# Shaping a nanobody against a Pasteurellaceae DNA polymerase

A tryptophan in a short loop between helices was the most distinctive residue of this site on a DNA-directed DNA polymerase from Pasteurellaceae. The binder was a nanobody, and residues are numbered sequentially along each chain, not by an antibody scheme. All structures were modeled, so every effect on binding is a prediction rather than a measurement.

Target sequence: MQLLDLLHPDHKLNYNRVIEVVEQSSIFTPFQWIDALLAGKVNRAKRILSGLQAEDIQPVILLRTLQRELLTILELTKPQQQVCIINALPIQQIKSEFDRLKIWQNRRPLFLTAVQRLTYQKLYEIIQELANIERLAKQEFSNNVWEKLADLSVKICS

Starting nanobody: EVQLVESGGGLVQAGGFLRLSCELRGSTFGGYPVAWFRQAPGKEREFVAGMNGDPDYAEFVKGRFTISRDNAKSTVYLQMSSLKPEDTAIYFCARPALYTSTPGAEAFDYWGRGTQVTVSS

Structure prediction before any mutation:
Amino acid sequence: MQLLDLLHPDHKLNYNRVIEVVEQSSIFTPFQWIDALLAGKVNRAKRILSGLQAEDIQPVILLRTLQRELLTILELTKPQQQVCIINALPIQQIKSEFDRLKIWQNRRPLFLTAVQRLTYQKLYEIIQELANIERLAKQEFSNNVWEKLADLSVKICS
Amino acid sequence: EVQLVESGGGLVQAGGFLRLSCELRGSTFGGYPVAWFRQAPGKEREFVAGMNGDPDYAEFVKGRFTISRDNAKSTVYLQMSSLKPEDTAIYFCARPALYTSTPGAEAFDYWGRGTQVTVSS
Repeated sequence: MQLLDLLHPDHKLNYNRVIEVVEQSSIFTPFQWIDALLAGKVNRAKRILSGLQAEDIQPVILLRTLQRELLTILELTKPQQQVCIINALPIQQIKSEFDRLKIWQNRRPLFLTAVQRLTYQKLYEIIQELANIERLAKQEFSNNVWEKLADLSVKICS
Repeated sequence: EVQLVESGGGLVQAGGFLRLSCELRGSTFGGYPVAWFRQAPGKEREFVAGMNGDPDYAEFVKGRFTISRDNAKSTVYLQMSSLKPEDTAIYFCARPALYTSTPGAEAFDYWGRGTQVTVSS
């Protein structure tokens, strides 16, 4: 089962109900996990992830949300990798890319923090790892997905 | 069964004002962004204003439009002032199914049917 299959009309209805329950009954949401990851706050990220697991949040919500965010950041870092020896993007060029990608104004400081740790190559590796976790989730009804998300959280934050 | 219902459009003279409303049914806004887009005939749909915690505005409406949100009523408002004929368009309210860091139209999954705003000179 591909993650996009959960956005089919029948799956969208079930997906929306899961999101509604998380928003109404949980202390934590999937995007709070994403924010902790981007900020490099590993202990908070792991605490949020444990809370989401305890609330039986479907892991596919976390996978798809994280994938979307990482692909956006990958686009942010992409143009500067071709100019010279691989380095972090200069802040002036990052600002120009924020405008091109139309990133929300209040998200930009968090993304600046993230790109100090998350180079293009590291993001590419993390996205490949996320795809492997998705493949395992499709092939098995496995609790290993939560352990792999925790491991990935450490990698993203370090 | 998430539905977005816009209202408040109409005909107004240049320099006038309108207040658009967008009611979300079948879900809550929660921590999700919500945005207004517009589409003039023959043009692509373009971002106007959105709420992602804080308000965010396209440059062409900055200082003239104000977005606000009432979570208890699941309603988003767009207060439009100093309207120009160039603001004539169908205005759409939208929300993503998943959180998104960009207000590009492709990131939004739930769309209202739109409300027509016509500004005469």

At the start, binder P33, F47, N52, D56 and P103 gathered around target W104. CDR2 hydrogen-bonded to target Q105 and N106, while CDR3 ran along the loop and reached the helical target residues R68, E69 and R107. Each trial mutated the best design so far, called the parent.

## Trial 1: G31N/A107R

G31N/A107R gave a better predicted binder and became the parent. In CDR1, N31 rested against target F31, which glycine had only grazed. In CDR3, binder R107 lay against target R68 despite their shared positive charge. The added packing may have outweighed the repulsion, but this trial could not separate the two mutations.

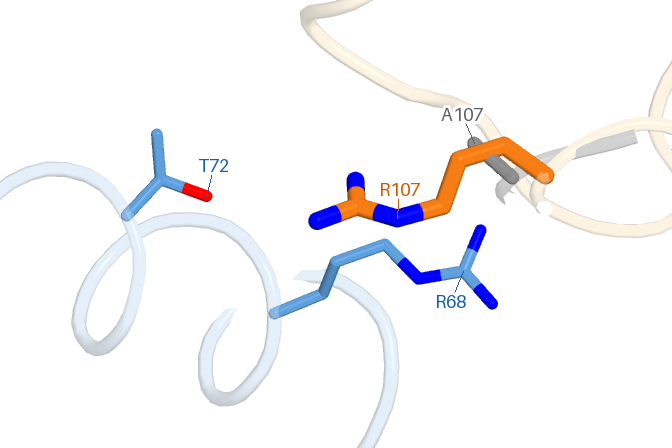
A107R beside target R68 and T72, with the old side chain gray, the new one orange and target residues blue. These views use one predicted model apiece and draw its polar contacts as dashes; the text follows the consensus of the predictions, so the two can differ.

## Trial 2: R107V

With R107V, computed binding went down. Valine removed the like-charge pairing but also most of the contact with target R68, suggesting that reach mattered more here than avoiding repulsion.

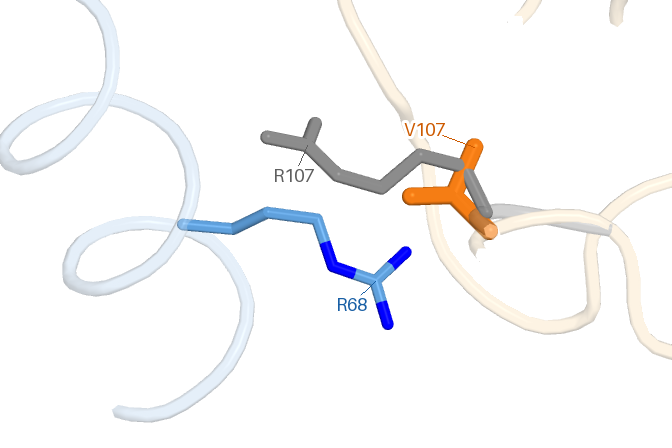
R107V near target R68, with the old binder laid onto the new pose.

## Trial 3: D56Y

D56Y in CDR2 was expected to hurt. Tyrosine still touched target W104 and Q105 and added K102, but it lost aspartate's hydrogen bond to the Q105 backbone. Binder D54 also lost its bond to target N106. Extra aromatic surface apparently could not replace these polar contacts.

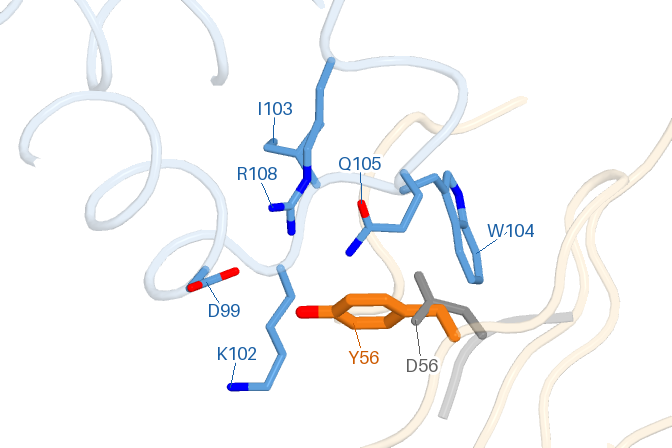
D56Y among target K102, W104 and Q105.

## Trial 4: N52L

Predicted affinity decreased with N52L in CDR2. Leucine kept the contact with target W104 and the backbone bond to N106, and it reached target F31 and R107. CDR3 gained contacts too. However, the side-chain bonds from binder N52 and D54 to target N106 disappeared, which may have cost more than the packing returned.

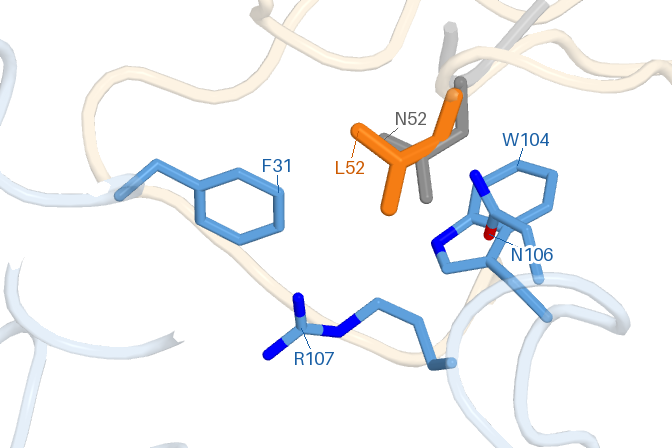
N52L among target F31, W104, N106 and R107.

## Trial 5: R107G

R107G made a far poorer predicted binder. Where arginine had leaned on target R68, glycine made no lasting contact. The nanobody shifted, losing hydrogen bonds from its N52 and D54 to target N106 and from its S101 backbone to target E69. Lost reach and a more flexible CDR3 could both have contributed.

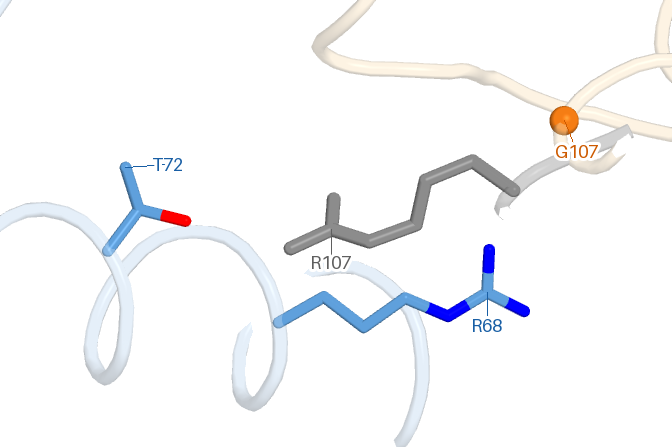
R107G beside target R68 and T72.

## Trial 6: P33L/L98H

P33L/L98H was predicted to be severely damaging. In the parent, P33 of CDR1 touched target W104, and L98 of CDR3 touched target R64. The variant could not be placed reliably, so neither its contacts nor the responsible mutation could be identified.

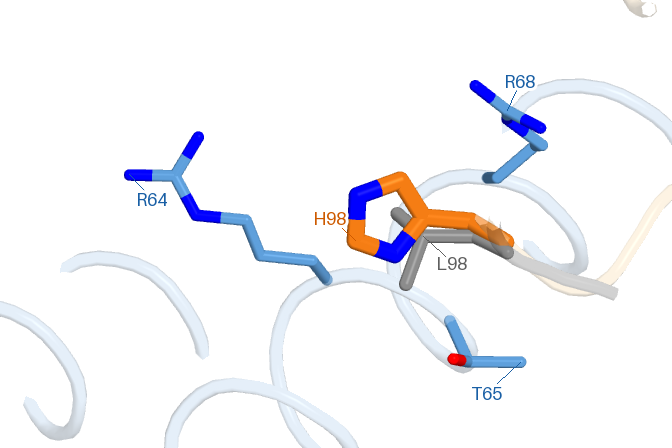
L98H near target R64, T65 and R68, with the variant laid onto the parent's pose.

## Trial 7: D54E

D54E in CDR2 lowered computed binding. Aspartate had hydrogen-bonded to target N106, whereas glutamate scarcely met it. The pose moved, and binder Y99 came away from target E69. Since the charge was unchanged, the extra methylene probably spoiled a closely spaced contact.

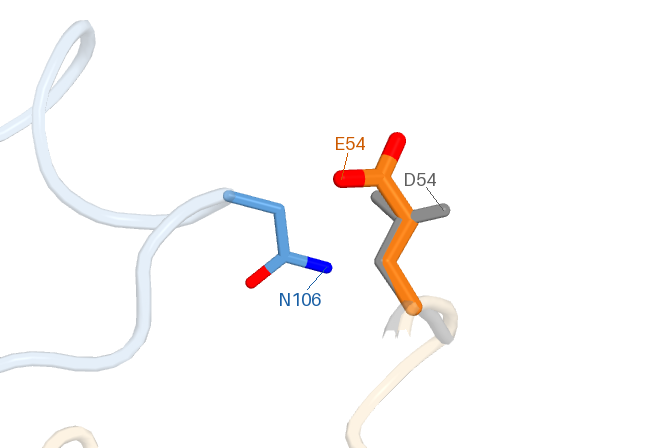
D54E beside target N106, with the old binder laid onto the new pose.

## Trial 8: D56N/T100I

Predicted affinity decreased sharply with D56N/T100I. Binder D56 had bonded to the backbone of target Q105, and the backbone of T100 in CDR3 to target W104. The pair removed a charge and a hydroxyl, but without a dependable model the cause remained open.

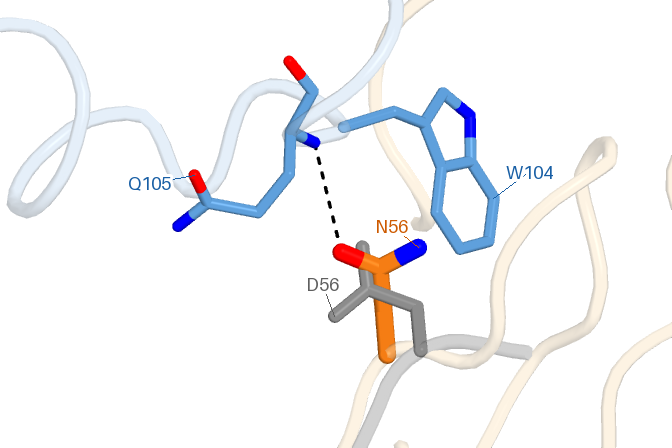
D56N near target W104 and Q105.

## Trial 9: D56E

D56E increased predicted affinity and was carried forward. Like aspartate, glutamate lay against target W104 and Q105 and hydrogen-bonded to the Q105 backbone. The unchanged contacts did not explain the gain, although a longer side chain might make that bond with less strain.

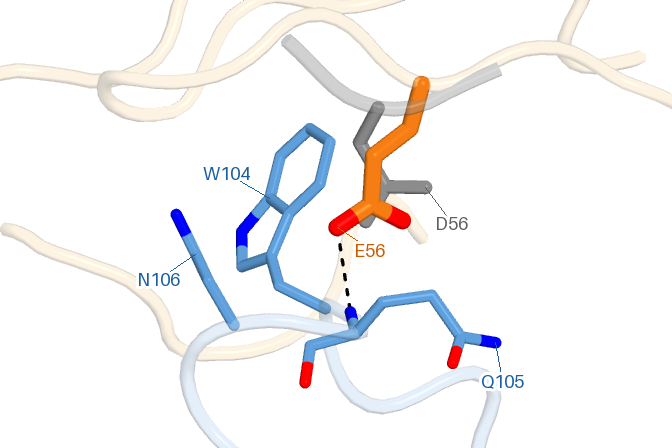
D56E beside target W104, Q105 and N106.

## Trial 10: N31V/S101K

Computed binding went down steeply with N31V/S101K. Binder N31 had touched target F31, while S101 in CDR3 had hydrogen-bonded to target E69, W104 and R107 and sat against F111. Lysine plausibly overfilled this small polar niche, but the variant's placement was uncertain and N31V may have contributed.

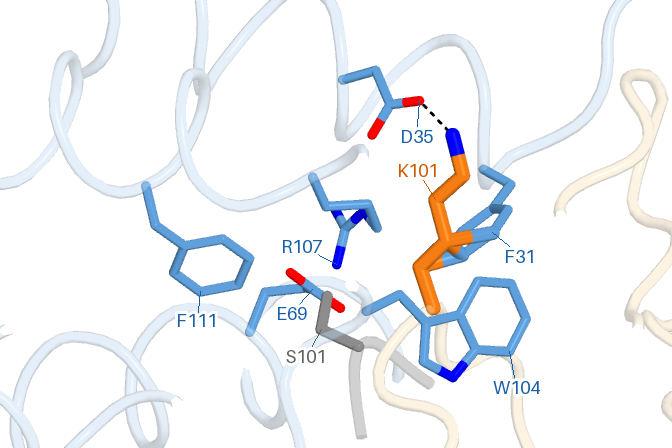
S101K among target E69, W104, R107 and F111.

## Trial 11: G50E/R107Y

G50E/R107Y was expected to hurt badly. G50 in CDR2 had just brushed target W104. Binder R107 had packed against target R68 and, in this parent, hydrogen-bonded to R68 and T72. No trustworthy pose emerged, leaving both crowding near the tryptophan and loss of the arginine as possible causes.

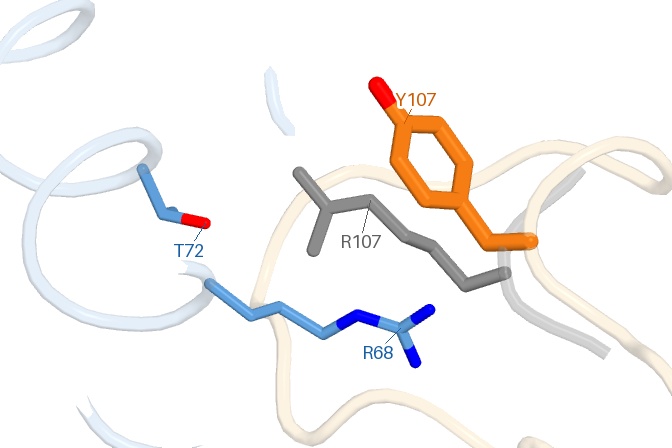
R107Y near target R68 and T72, with the variant laid onto the parent's pose.

## Trial 12: P103S

P103S in CDR3 was predicted to be advantageous and joined the parent. Proline had rested on target K102 and W104. Serine kept the W104 contact and bonded to the K102 backbone through both its own backbone and its hydroxyl. Proline has no hydrogen-bond donor, so this pairing probably favored serine. Binder T102 also gained a backbone bond to target W104, and binder S101 settled against target R107, although binder N52 lost its side-chain bond to target N106.

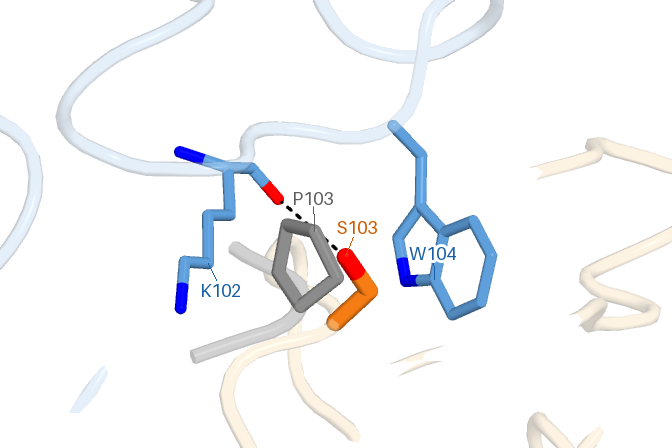
P103S beside target K102 and W104.

## Trial 13: R95Y

R95Y was predicted to be tolerated, with binding about unchanged, and was not kept. Neither residue at this CDR3 position engaged the target consistently, which likely explains the indifference.

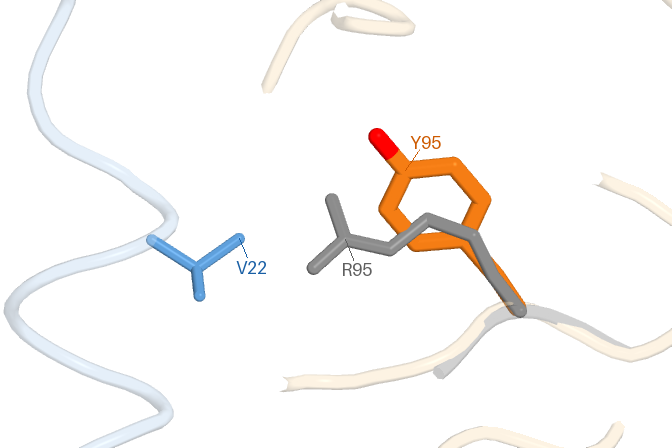
R95Y and target V22, with the old binder laid onto the new pose.

## Trial 14: N52G

N52G produced a much poorer predicted binder. Glycine gave up most of the contact with target W104 and the backbone bond to N106. The nanobody moved, breaking its D54 bond to target N106, its S101 packing with target R107 and its R107 packing with target R68. Asparagine therefore seemed to help position the wider interface.

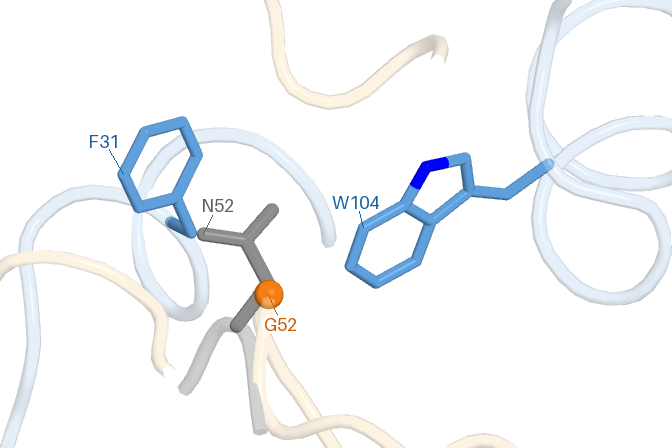
N52G near target F31 and W104, with the old binder laid onto the new pose.

## Trial 15: E56H/P96R

E56H/P96R greatly decreased predicted affinity. Binder E56 had engaged target W104 and Q105, while P96 had no stable target contact, though it may have shaped CDR3. The model was too uncertain to show new contacts, and neither mutation was tested alone.

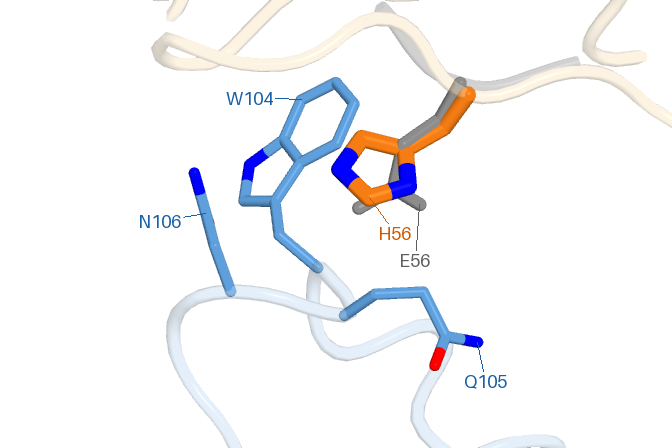
E56H near target W104, Q105 and N106, with the variant laid onto the parent's pose.

## Trial 16: E56L

E56L was predicted to be damaging. Leucine stayed against target W104 but lost both packing and hydrogen bonding with Q105. Target N106 regained a bond from binder N52 and lost the one from D54. As with tyrosine, hydrophobic contact seemed a poor substitute for a carboxylate.

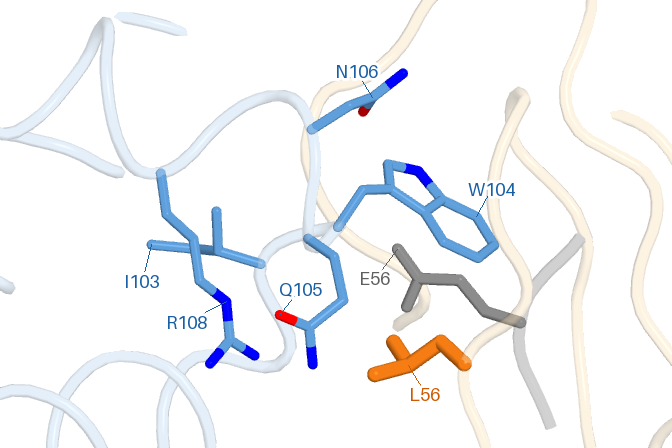
E56L among target W104, Q105 and N106.

## Trial 17: S103V

Computed binding went down with S103V. Valine kept the backbone pairing with target K102 and touched K102 and W104, but it could not make serine's side-chain hydrogen bond. This suggested that the hydroxyl itself contributed.

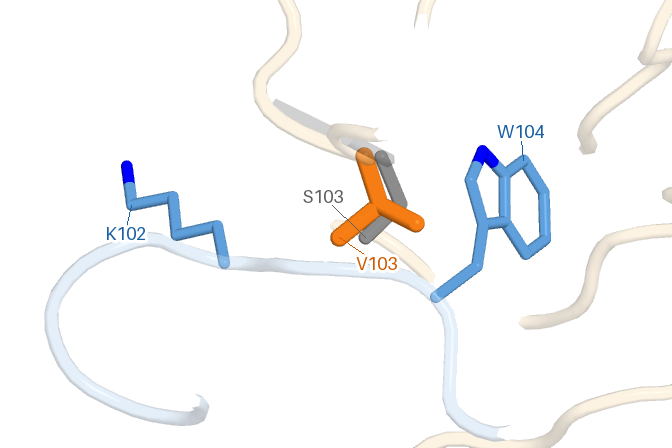
S103V beside target K102 and W104, with the old binder laid onto the new pose.

## The final design and what the target favors

The best design came from trial 12 and carried G31N/D56E/P103S/A107R. It was a far better predicted binder than the start, with a confidently modeled interface.

Final nanobody: EVQLVESGGGLVQAGGFLRLSCELRGSTFGNYPVAWFRQAPGKEREFVAGMNGDPEYAEFVKGRFTISRDNAKSTVYLQMSSLKPEDTAIYFCARPALYTSTSGAERFDYWGRGTQVTVSS

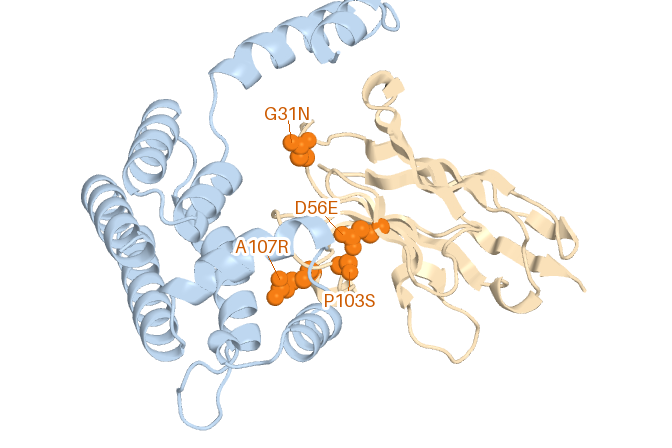
The whole final complex, with the target pale blue, the binder pale orange and side chains that differ from the start as orange spheres.

The predictions favored a binder that surrounded target W104, here with P33, F47, N52, E56 and S103, while hydrogen-bonding to the nearby target backbone. In CDR2 they preferred asparagine at 52, the short aspartate at 54 for target N106, and the longer glutamate at 56 for target Q105. In CDR3 they favored serine at 103 for target K102 and a long arginine at 107 against target R68 and T72. Binder S101, never mutated alone, supplied a small polar link to target E69 and R107.

The predictions argued against glycine at binder positions 52 and 107, a longer acid at 54, and hydrophobic replacements at 52, 56, 103 or 107. Where a hydrophobic side chain added packing at the expense of a hydrogen bond to the target's K102–N106 stretch, predicted affinity decreased.